# Side-chain swaps in a minibinder against a Collinsella MoaB/Mog domain-containing protein

Target, the MoaB/Mog domain-containing protein: MDISFAVITCSDTRDLTRDEAGAALKRLVLEAGWSVASHVVVKDEQEQIALAIVDACDQVDADIVITCGGTGLSLRDVTPEATRSVCDRDVPGIAEAMRAYSMTKTRRAMLSRAVCMQRGRHLVINFPGSTKAALECWEGISDQLEHACKMTAGCGH

Starting binder, 64 residues: RPDEYQIKFRYKGERYVIYNFDPPPDSTAFVRNFDTGEYEIFDTLSEDLAKYKDAEDVELKKLQ

A model of the two together, with the target as the first chain:
Amino acid sequence: MDISFAVITCSDTRDLTRDEAGAALKRLVLEAGWSVASHVVVKDEQEQIALAIVDACDQVDADIVITCGGTGLSLRDVTPEATRSVCDRDVPGIAEAMRAYSMTKTRRAMLSRAVCMQRGRHLVINFPGSTKAALECWEGISDQLEHACKMTAGCGH
Amino acid sequence: RPDEYQIKFRYKGERYVIYNFDPPPDSTAFVRNFDTGEYEIFDTLSEDLAKYKDAEDVELKKLQ
Repeated sequence: MDISFAVITCSDTRDLTRDEAGAALKRLVLEAGWSVASHVVVKDEQEQIALAIVDACDQVDADIVITCGGTGLSLRDVTPEATRSVCDRDVPGIAEAMRAYSMTKTRRAMLSRAVCMQRGRHLVINFPGSTKAALECWEGISDQLEHACKMTAGCGH
Repeated sequence: RPDEYQIKFRYKGERYVIYNFDPPPDSTAFVRNFDTGEYEIFDTLSEDLAKYKDAEDVELKKLQ
């Protein structure tokens, strides 16, 4: 099954030419045999992040939207709030599994405010902004992503 | 959830889509050139839209 991804980096400091974590996530998607339909960078501003999610779902029509950054405790970290503002249904098990896996690497994972939600058929997943943490989160949940897409697409007859 | 708006148009031969939440003049907007994949963020929709004042085939749609 081909799965198309949109990557949205949420950062006040990065841009498309300096997005190590976003580039690493794109590489992981391609290595899995999947495609990357979009990569954008927006500021840590709730409206920018939320509109980027809307574009990724409604215009890019990606199966999975990955946000990268903005999941910590800083007052500038608003990616979970932006995600909730434009998504319909919570998918708590994915966010829980990411945190549980990351806890095997660092106890700082308990401080993550990351969520996973659906907008229609689109799955929106918050990843941390550091390259190491993002790669670890991918390792923790990537084996479930194909099945998740089959479920949201109604691939069972 | 806030009201979501989509504005589609053609400008200088290329197709664009704009997403925003609230009516102008001071809303944030996400703009994508559908033909190139390039994107831009506007902080003040009404002032930034002047860039496209001669746009053709304008379609405004309220999303969910």

The site centres on a target helix that presents nonpolar Leu51, Ala52 and Val54 among polar Glu47, Asp55, Asp58 and Gln59. The binder lays its strands across this helix, reaching target Ser38 to Val42 on one flank, and Ser85 to Asp88 and Arg119 on the other. All structures and binding changes here are computed, and none is confirmed by measurement.

Each mutant is made from, and compared with, the best design so far, called the template. Swapped residues belong to the binder, and the partners they touch belong to the target.

1. The first mutant changes tyrosine 19 to phenylalanine and asparagine 20 to phenylalanine in strand 2. Tyr19 rests on target Val54, Asp55, Asp58 and Gln59, while Asn20 grazes Leu51. The resulting complex is predicted to be tighter than the starting one, and this mutant becomes the template. Both positions keep their partners, so the contacts do not explain the gain.

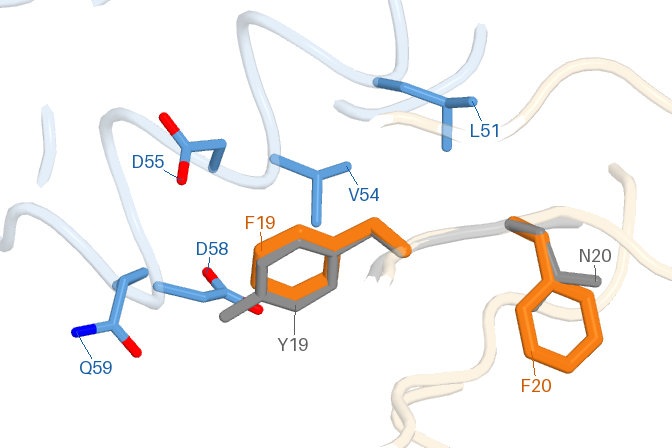
Tyrosine 19 to phenylalanine and asparagine 20 to phenylalanine, with old side chains gray, new ones orange, and target Leu51, Val54, Asp55, Asp58 and Gln59 blue. Dashes in these pictures mark polar contacts in a single prediction; the text goes by what most predictions agree on, which may be fewer bonds.

2. Phenylalanine 34 to isoleucine alters a loop residue lying against target Gln59. The computed effect is favorable, and the swap is kept. Ile34 also meets Gln59, and its smaller, branched side chain may fit there more easily than a ring.

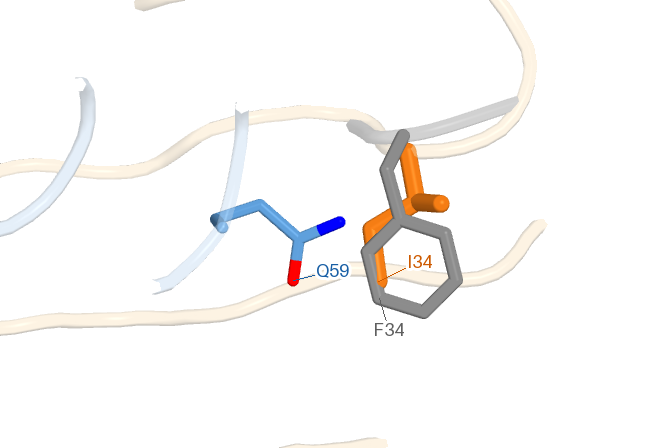
Phenylalanine 34 to isoleucine beside target Gln59.

3. Arginine 1 to tyrosine is paired with leucine 63 to serine. Arg1 forms a salt bridge with target Asp88 and hydrogen bonds to the backbone of Ser85 and Cys87; Leu63 only skims the target. Following these swaps, the binder is expected to bind less tightly, so the template stands. Tyr1 merely leans on Ser85, and Ser63 has no stable partner. Losing arginine's polar bonds is a plausible cause, though Ser63 may contribute.

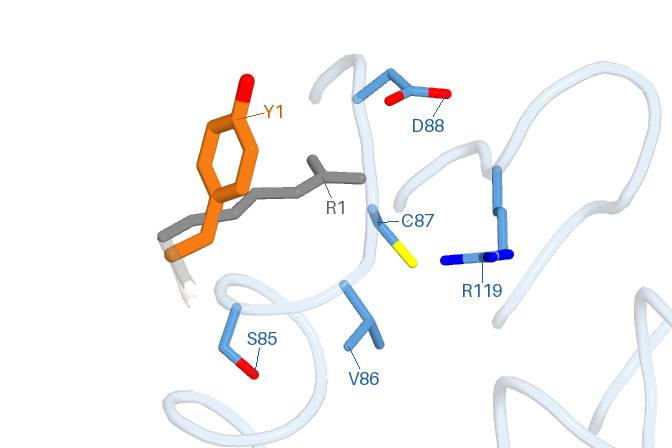
Arginine 1 to tyrosine near target Ser85, Cys87 and Asp88.

4. Proline 2 to arginine accompanies phenylalanine 19 to tyrosine. Pro2 brushes target Ser85, and Phe19 covers the central helix. Should both be adopted, the target is predicted to be held about equally tightly, and neither is kept. Arg2 gains a salt bridge to Glu47, while Tyr19 keeps the ring's contacts. An exposed ion pair may barely repay the cost of displacing water.

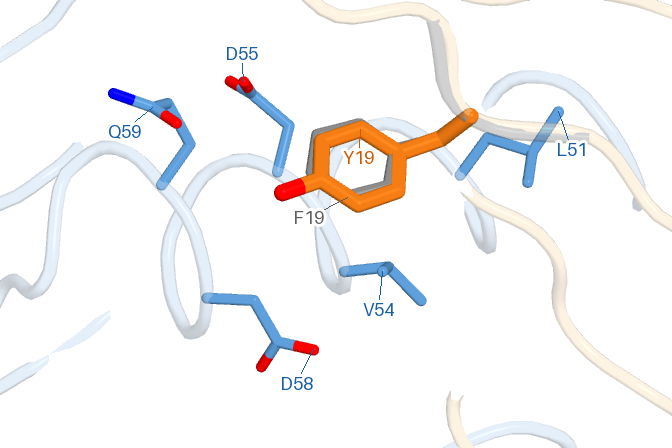
Phenylalanine 19 to tyrosine over target Val54, Asp55, Asp58 and Gln59.

5. Glutamate 4 to leucine is combined with phenylalanine 19 to tyrosine on the central helix. Glu4, in strand 1, pairs with target Arg119 but sits near the like charge of Asp58. The modelled complex is about as tight as that of the template, which stays. Leu4 trades both charge interactions for packing on Val54, and Tyr19 loses Asp58, so gains and losses may cancel.

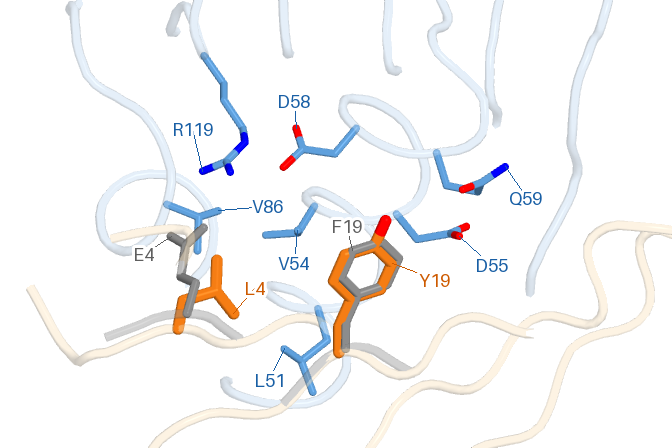
Glutamate 4 to leucine and phenylalanine 19 to tyrosine near target Val54, Asp58 and Arg119.

6. Phenylalanine 30 to lysine and arginine 32 to asparagine alter strand 3. Phe30 sits on target Leu51, Ala52 and Asp55; Arg32 forms a salt bridge with Asp55 and a hydrogen bond with Ser38. The predicted effect is strongly unfavorable, and the mutant is dropped. It cannot be placed reliably on the target, so its contacts are unknown. Removing a nonpolar ring and its neighboring ion pair probably undermines the middle of the interface.

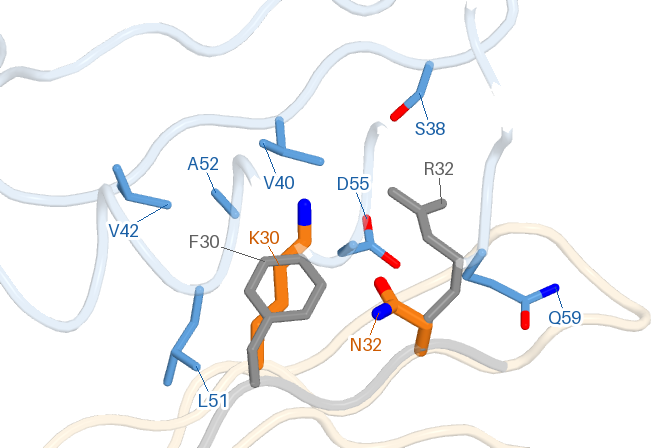
Phenylalanine 30 to lysine and arginine 32 to asparagine, laid onto the template's pose, near target Ser38, Leu51, Ala52 and Asp55.

7. Arginine 1 to phenylalanine and phenylalanine 30 to tryptophan change the partners of target Asp88 and Leu51, respectively. With these swaps, the binder is expected to bind less tightly, and both are discarded. Trp30 adds contact with Val40 and Val42 and a hydrogen bond to Asp55, but Phe1 finds no lasting hold. The loss at position 1 may outweigh the additions, or the larger ring may fit poorly.

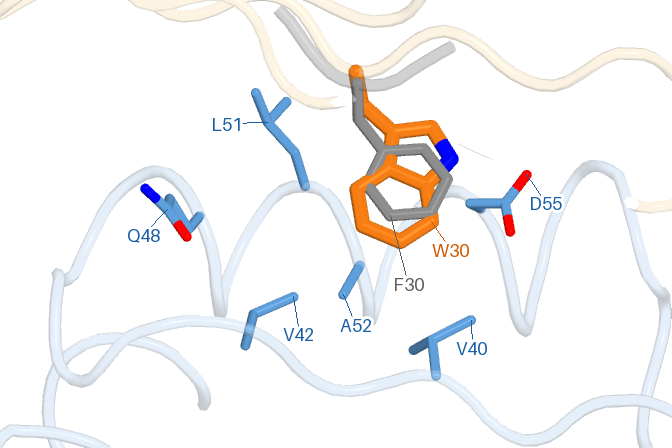
Phenylalanine 30 to tryptophan among target Val40, Val42, Leu51 and Asp55.

8. Valine 17 to alanine joins phenylalanine 21 to tyrosine in strand 2. Val17 touches target Gln59, and Phe21 spans Glu47, Ala50, Leu51 and Val86. Should these be adopted, a weaker hold is predicted, so the template remains. Ala17 still reaches Gln59, while Tyr21 loses Ala50 and Val86. The hydroxyl may suit that nonpolar patch poorly, or alanine may offer too little surface.

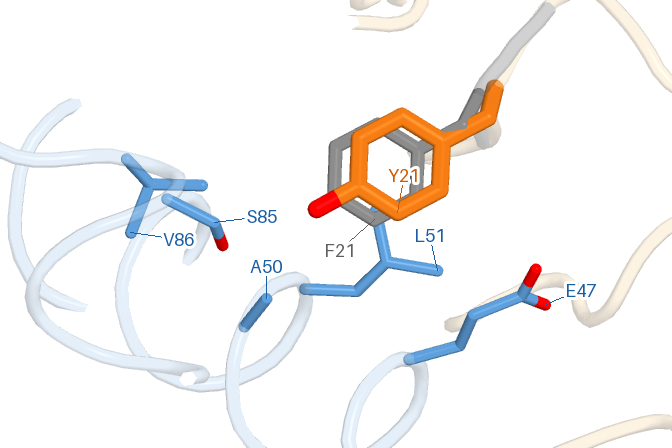
Phenylalanine 21 to tyrosine near target Glu47, Ala50, Leu51 and Val86.

9. Arginine 1 to leucine and phenylalanine 30 to methionine again replace the charge beside target Asp88 and the ring on Leu51. The complex is predicted to be far looser, and neither swap is kept. Leu1 makes no steady contact, whereas Met30 retains the ring's partners. The lost polar bonds probably matter, and flexible methionine may pack less firmly than phenylalanine.

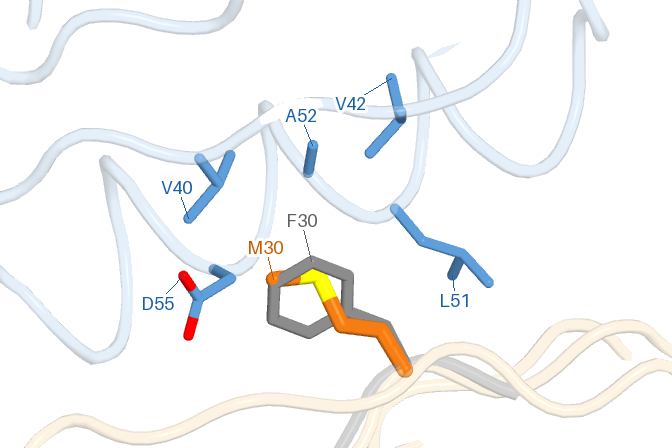
Phenylalanine 30 to methionine against target Leu51, Ala52 and Asp55.

10. Glutamine 6 to arginine comes with threonine 28 to isoleucine. Gln6 has no stable partner; loop residue Thr28 hydrogen bonds to target Glu47 and touches Gln48 and Leu51. Essentially no effect is computed, and the template stays. Arg6 remains unengaged and Ile28 only grazes the helix, suggesting that threonine's bonds add little net stability.

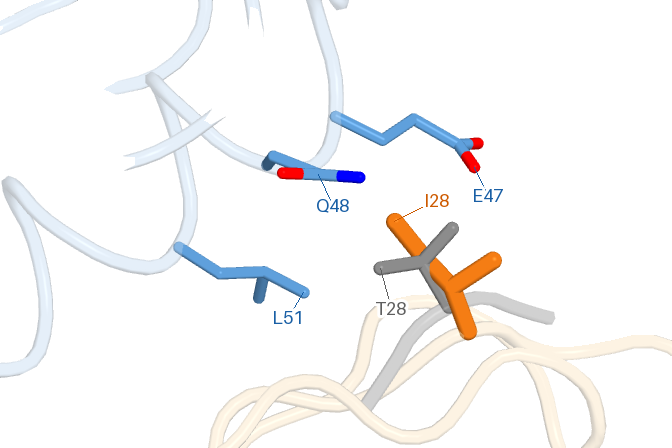
Threonine 28 to isoleucine beside target Glu47, Gln48 and Leu51.

11. Glutamate 4 to tyrosine and isoleucine 34 to threonine replace partners of target Arg119 and Gln59. After these swaps, the binder is expected to bind about as tightly as the template, which is retained. Tyr4 rests on Val54 and hydrogen bonds to Asp58, and Thr34 keeps Gln59. Losses elsewhere, including the bond from binder Arg1 to target Cys87, may offset the new contacts.

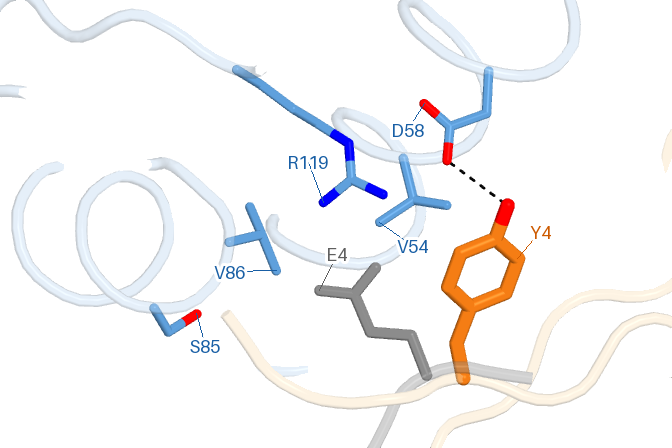
Glutamate 4 to tyrosine near target Val54, Asp58 and Arg119.

12. Glutamate 4 to leucine returns, now with proline 23 to aspartate. Glu4 lies near target Asp58 and Arg119, and loop residue Pro23 has no regular partner. Should both be adopted, the target is predicted to be held more tightly, and this mutant becomes the template. Leu4 meets Val54, while Asp23 brushes Glu47. Nonpolar packing in place of repulsion from Asp58 may help, but the same leucine brings no net gain in mutant 5, so neither swap earns sole credit.

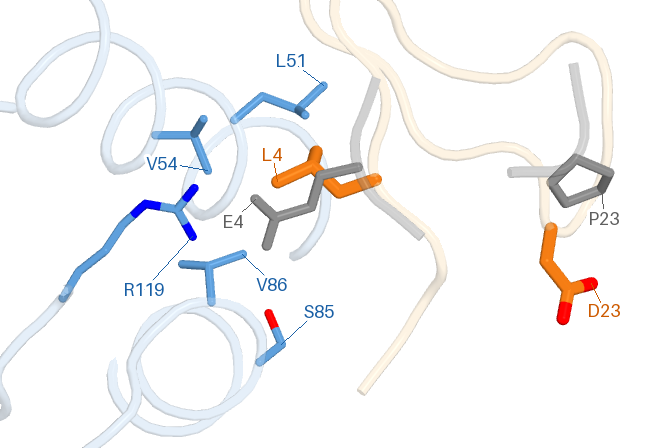
Glutamate 4 to leucine and proline 23 to aspartate, with target Leu51, Val54, Val86 and Arg119.

13. Leucine 4 to valine is paired with aspartate 48 to alanine. Leu4 touches target Val54; Asp48, in the binder's helix, makes no steady contact. The modelled complex is tighter, and both swaps enter the template. Val4 keeps Val54, and Ala48 stays unengaged. Binder Phe19 gains target Leu51 but loses Asp58, while binder Phe21 loses target Ala50 and Val86. Valine suits strands and alanine suits helices, so the benefit may lie in the binder's own fold.

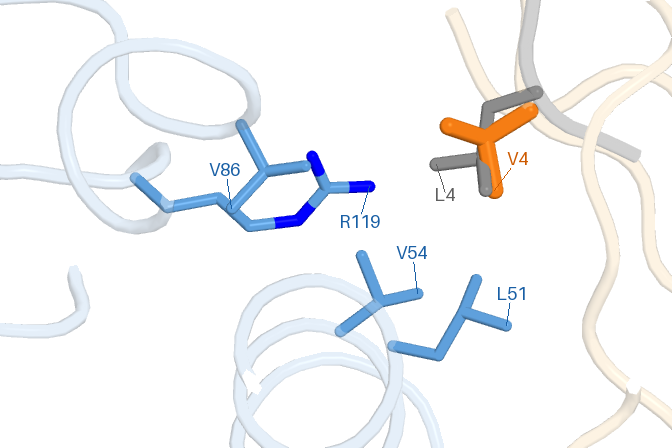
Leucine 4 to valine near target Leu51, Val54 and Val86.

14. Phenylalanine 21 to asparagine accompanies proline 24 to lysine. Both old residues touch target Glu47, and Phe21 also meets Leu51. The computed effect is negligible, and the template is unchanged. Asn21 barely reaches these partners and Lys24 has none, which suggests that this edge contributes little in the present template.

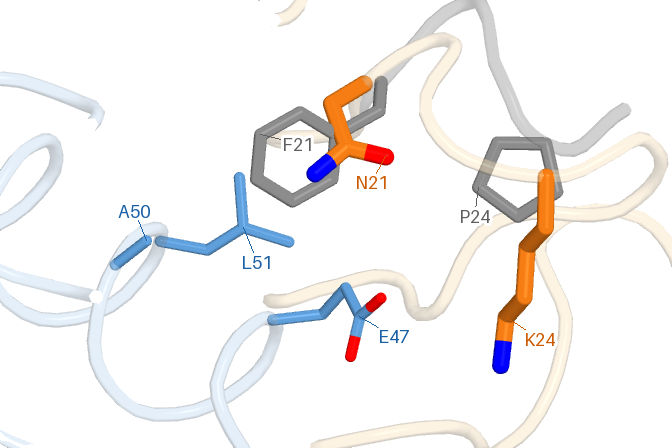
Phenylalanine 21 to asparagine and proline 24 to lysine near target Glu47, Ala50 and Leu51.

15. Arginine 1 to leucine and arginine 32 to valine replace the residues paired with target Asp88 and Asp55. Following these swaps, the binder is expected to bind far less tightly, and the mutant is set aside. Leu1 touches only Ser85, and Val32 skims Asp55 and Gln59. The likely cause is the loss of both salt bridges, along with hydrogen bonds to Cys87 and Ser38.

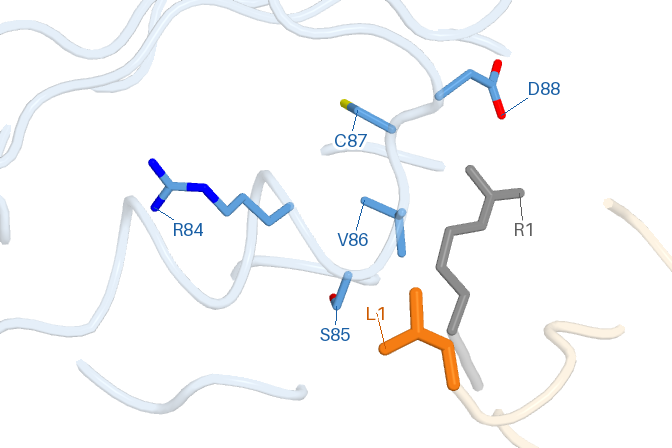
Arginine 1 to leucine beside target Arg84 through Asp88.

16. Glutamine 64 to aspartate changes the binder's terminal residue, which touches target Val86 and hydrogen bonds to Arg119 and the Ser85 backbone. Should it be adopted, an about equally tight hold is predicted, so the template stays. Asp64 only grazes Arg119, but binder Arg1 gains bonds to the backbone of target Arg84 and Ser85, perhaps compensating.

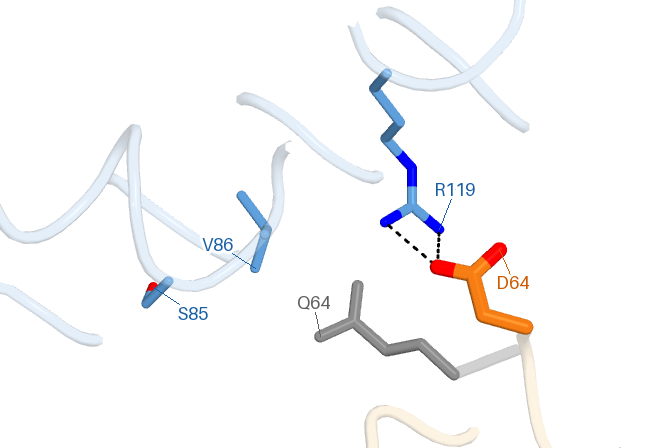
Glutamine 64 to aspartate near target Ser85, Val86 and Arg119.

17. Alanine 29 to isoleucine joins glutamine 64 to isoleucine. Ala29, in strand 3, brushes target Leu51, while Gln64 engages Ser85, Val86 and Arg119. The complex is predicted to be looser, and neither swap is kept. Ile29 has no stable partner, and Ile64 scarcely reaches Arg119. Glutamine's bonds may go uncompensated here, or bulk at position 29 may disturb the binder's fold.

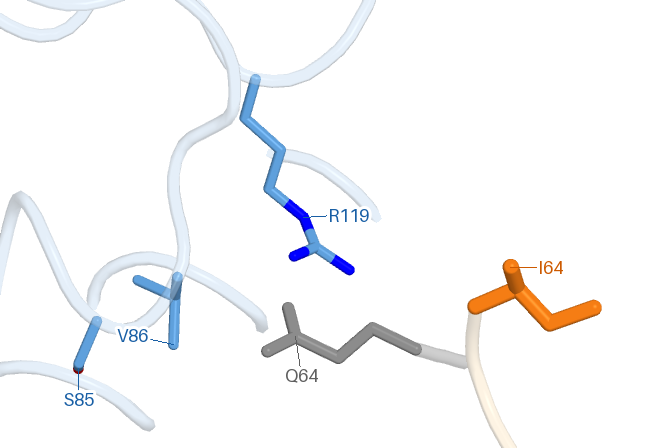
Glutamine 64 to isoleucine near target Ser85, Val86 and Arg119.

18. Alanine 29 to glutamine and phenylalanine 30 to tyrosine change neighbors that respectively graze and cover target Leu51. The computed effect is unfavorable, and the template stands. Tyr30 keeps the ring's contacts and adds a hydrogen bond to Asp55, but Gln29 is unengaged and binder Thr28 loses its backbone bond to target Glu47. Crowding at position 29 or the cost of burying a hydroxyl could be responsible.

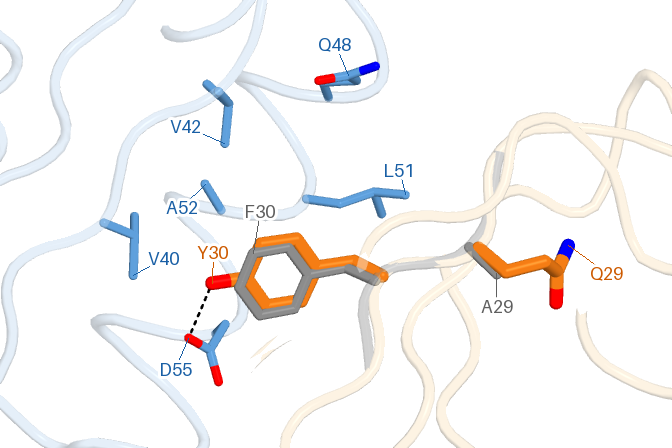
Alanine 29 to glutamine and phenylalanine 30 to tyrosine near target Leu51, Ala52 and Asp55.

The best design overall is mutant 13, which differs from the start by Val4, Phe19, Phe20, Asp23, Ile34 and Ala48. Its interface is modelled with confidence, and its predicted binding is far better than the start's.

Final binder: RPDVYQIKFRYKGERYVIFFFDDPPDSTAFVRNIDTGEYEIFDTLSEALAKYKDAEDVELKKLQ

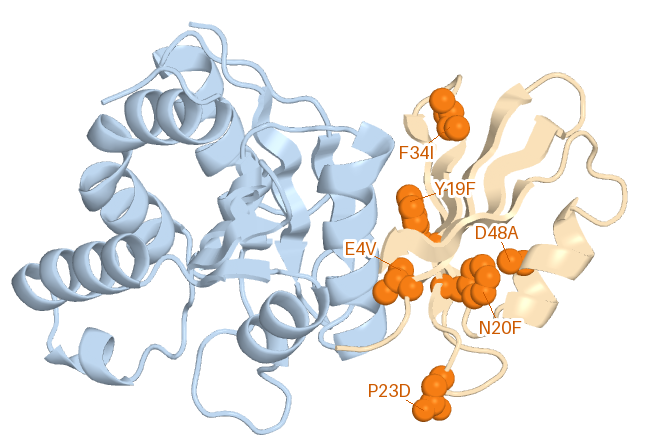
The final complex, with the target pale blue, the binder pale orange, and side chains that differ from the start as orange spheres.

The predictions favor a binder that covers the target's central helix with nonpolar side chains: phenylalanine at 30 on target Leu51 and Ala52, an aromatic ring at 19, and a compact residue such as valine at 4 on target Val54. Beside target Gln59, isoleucine is preferred to phenylalanine at binder position 34. Around this patch, binder Arg1 and Arg32 pair with target Asp88 and Asp55. Binder Tyr39 and Ile41 cover the target's flanking strand, but no mutant tests them.

Binder positions 6, 24 and 28 appear tolerant, and an extra hydrogen bond or salt bridge does not guarantee a predicted gain. Although the evidence comes from paired swaps, the predictions argue against removing Arg1 or Arg32, replacing Phe30, or enlarging Ala29 in the binder.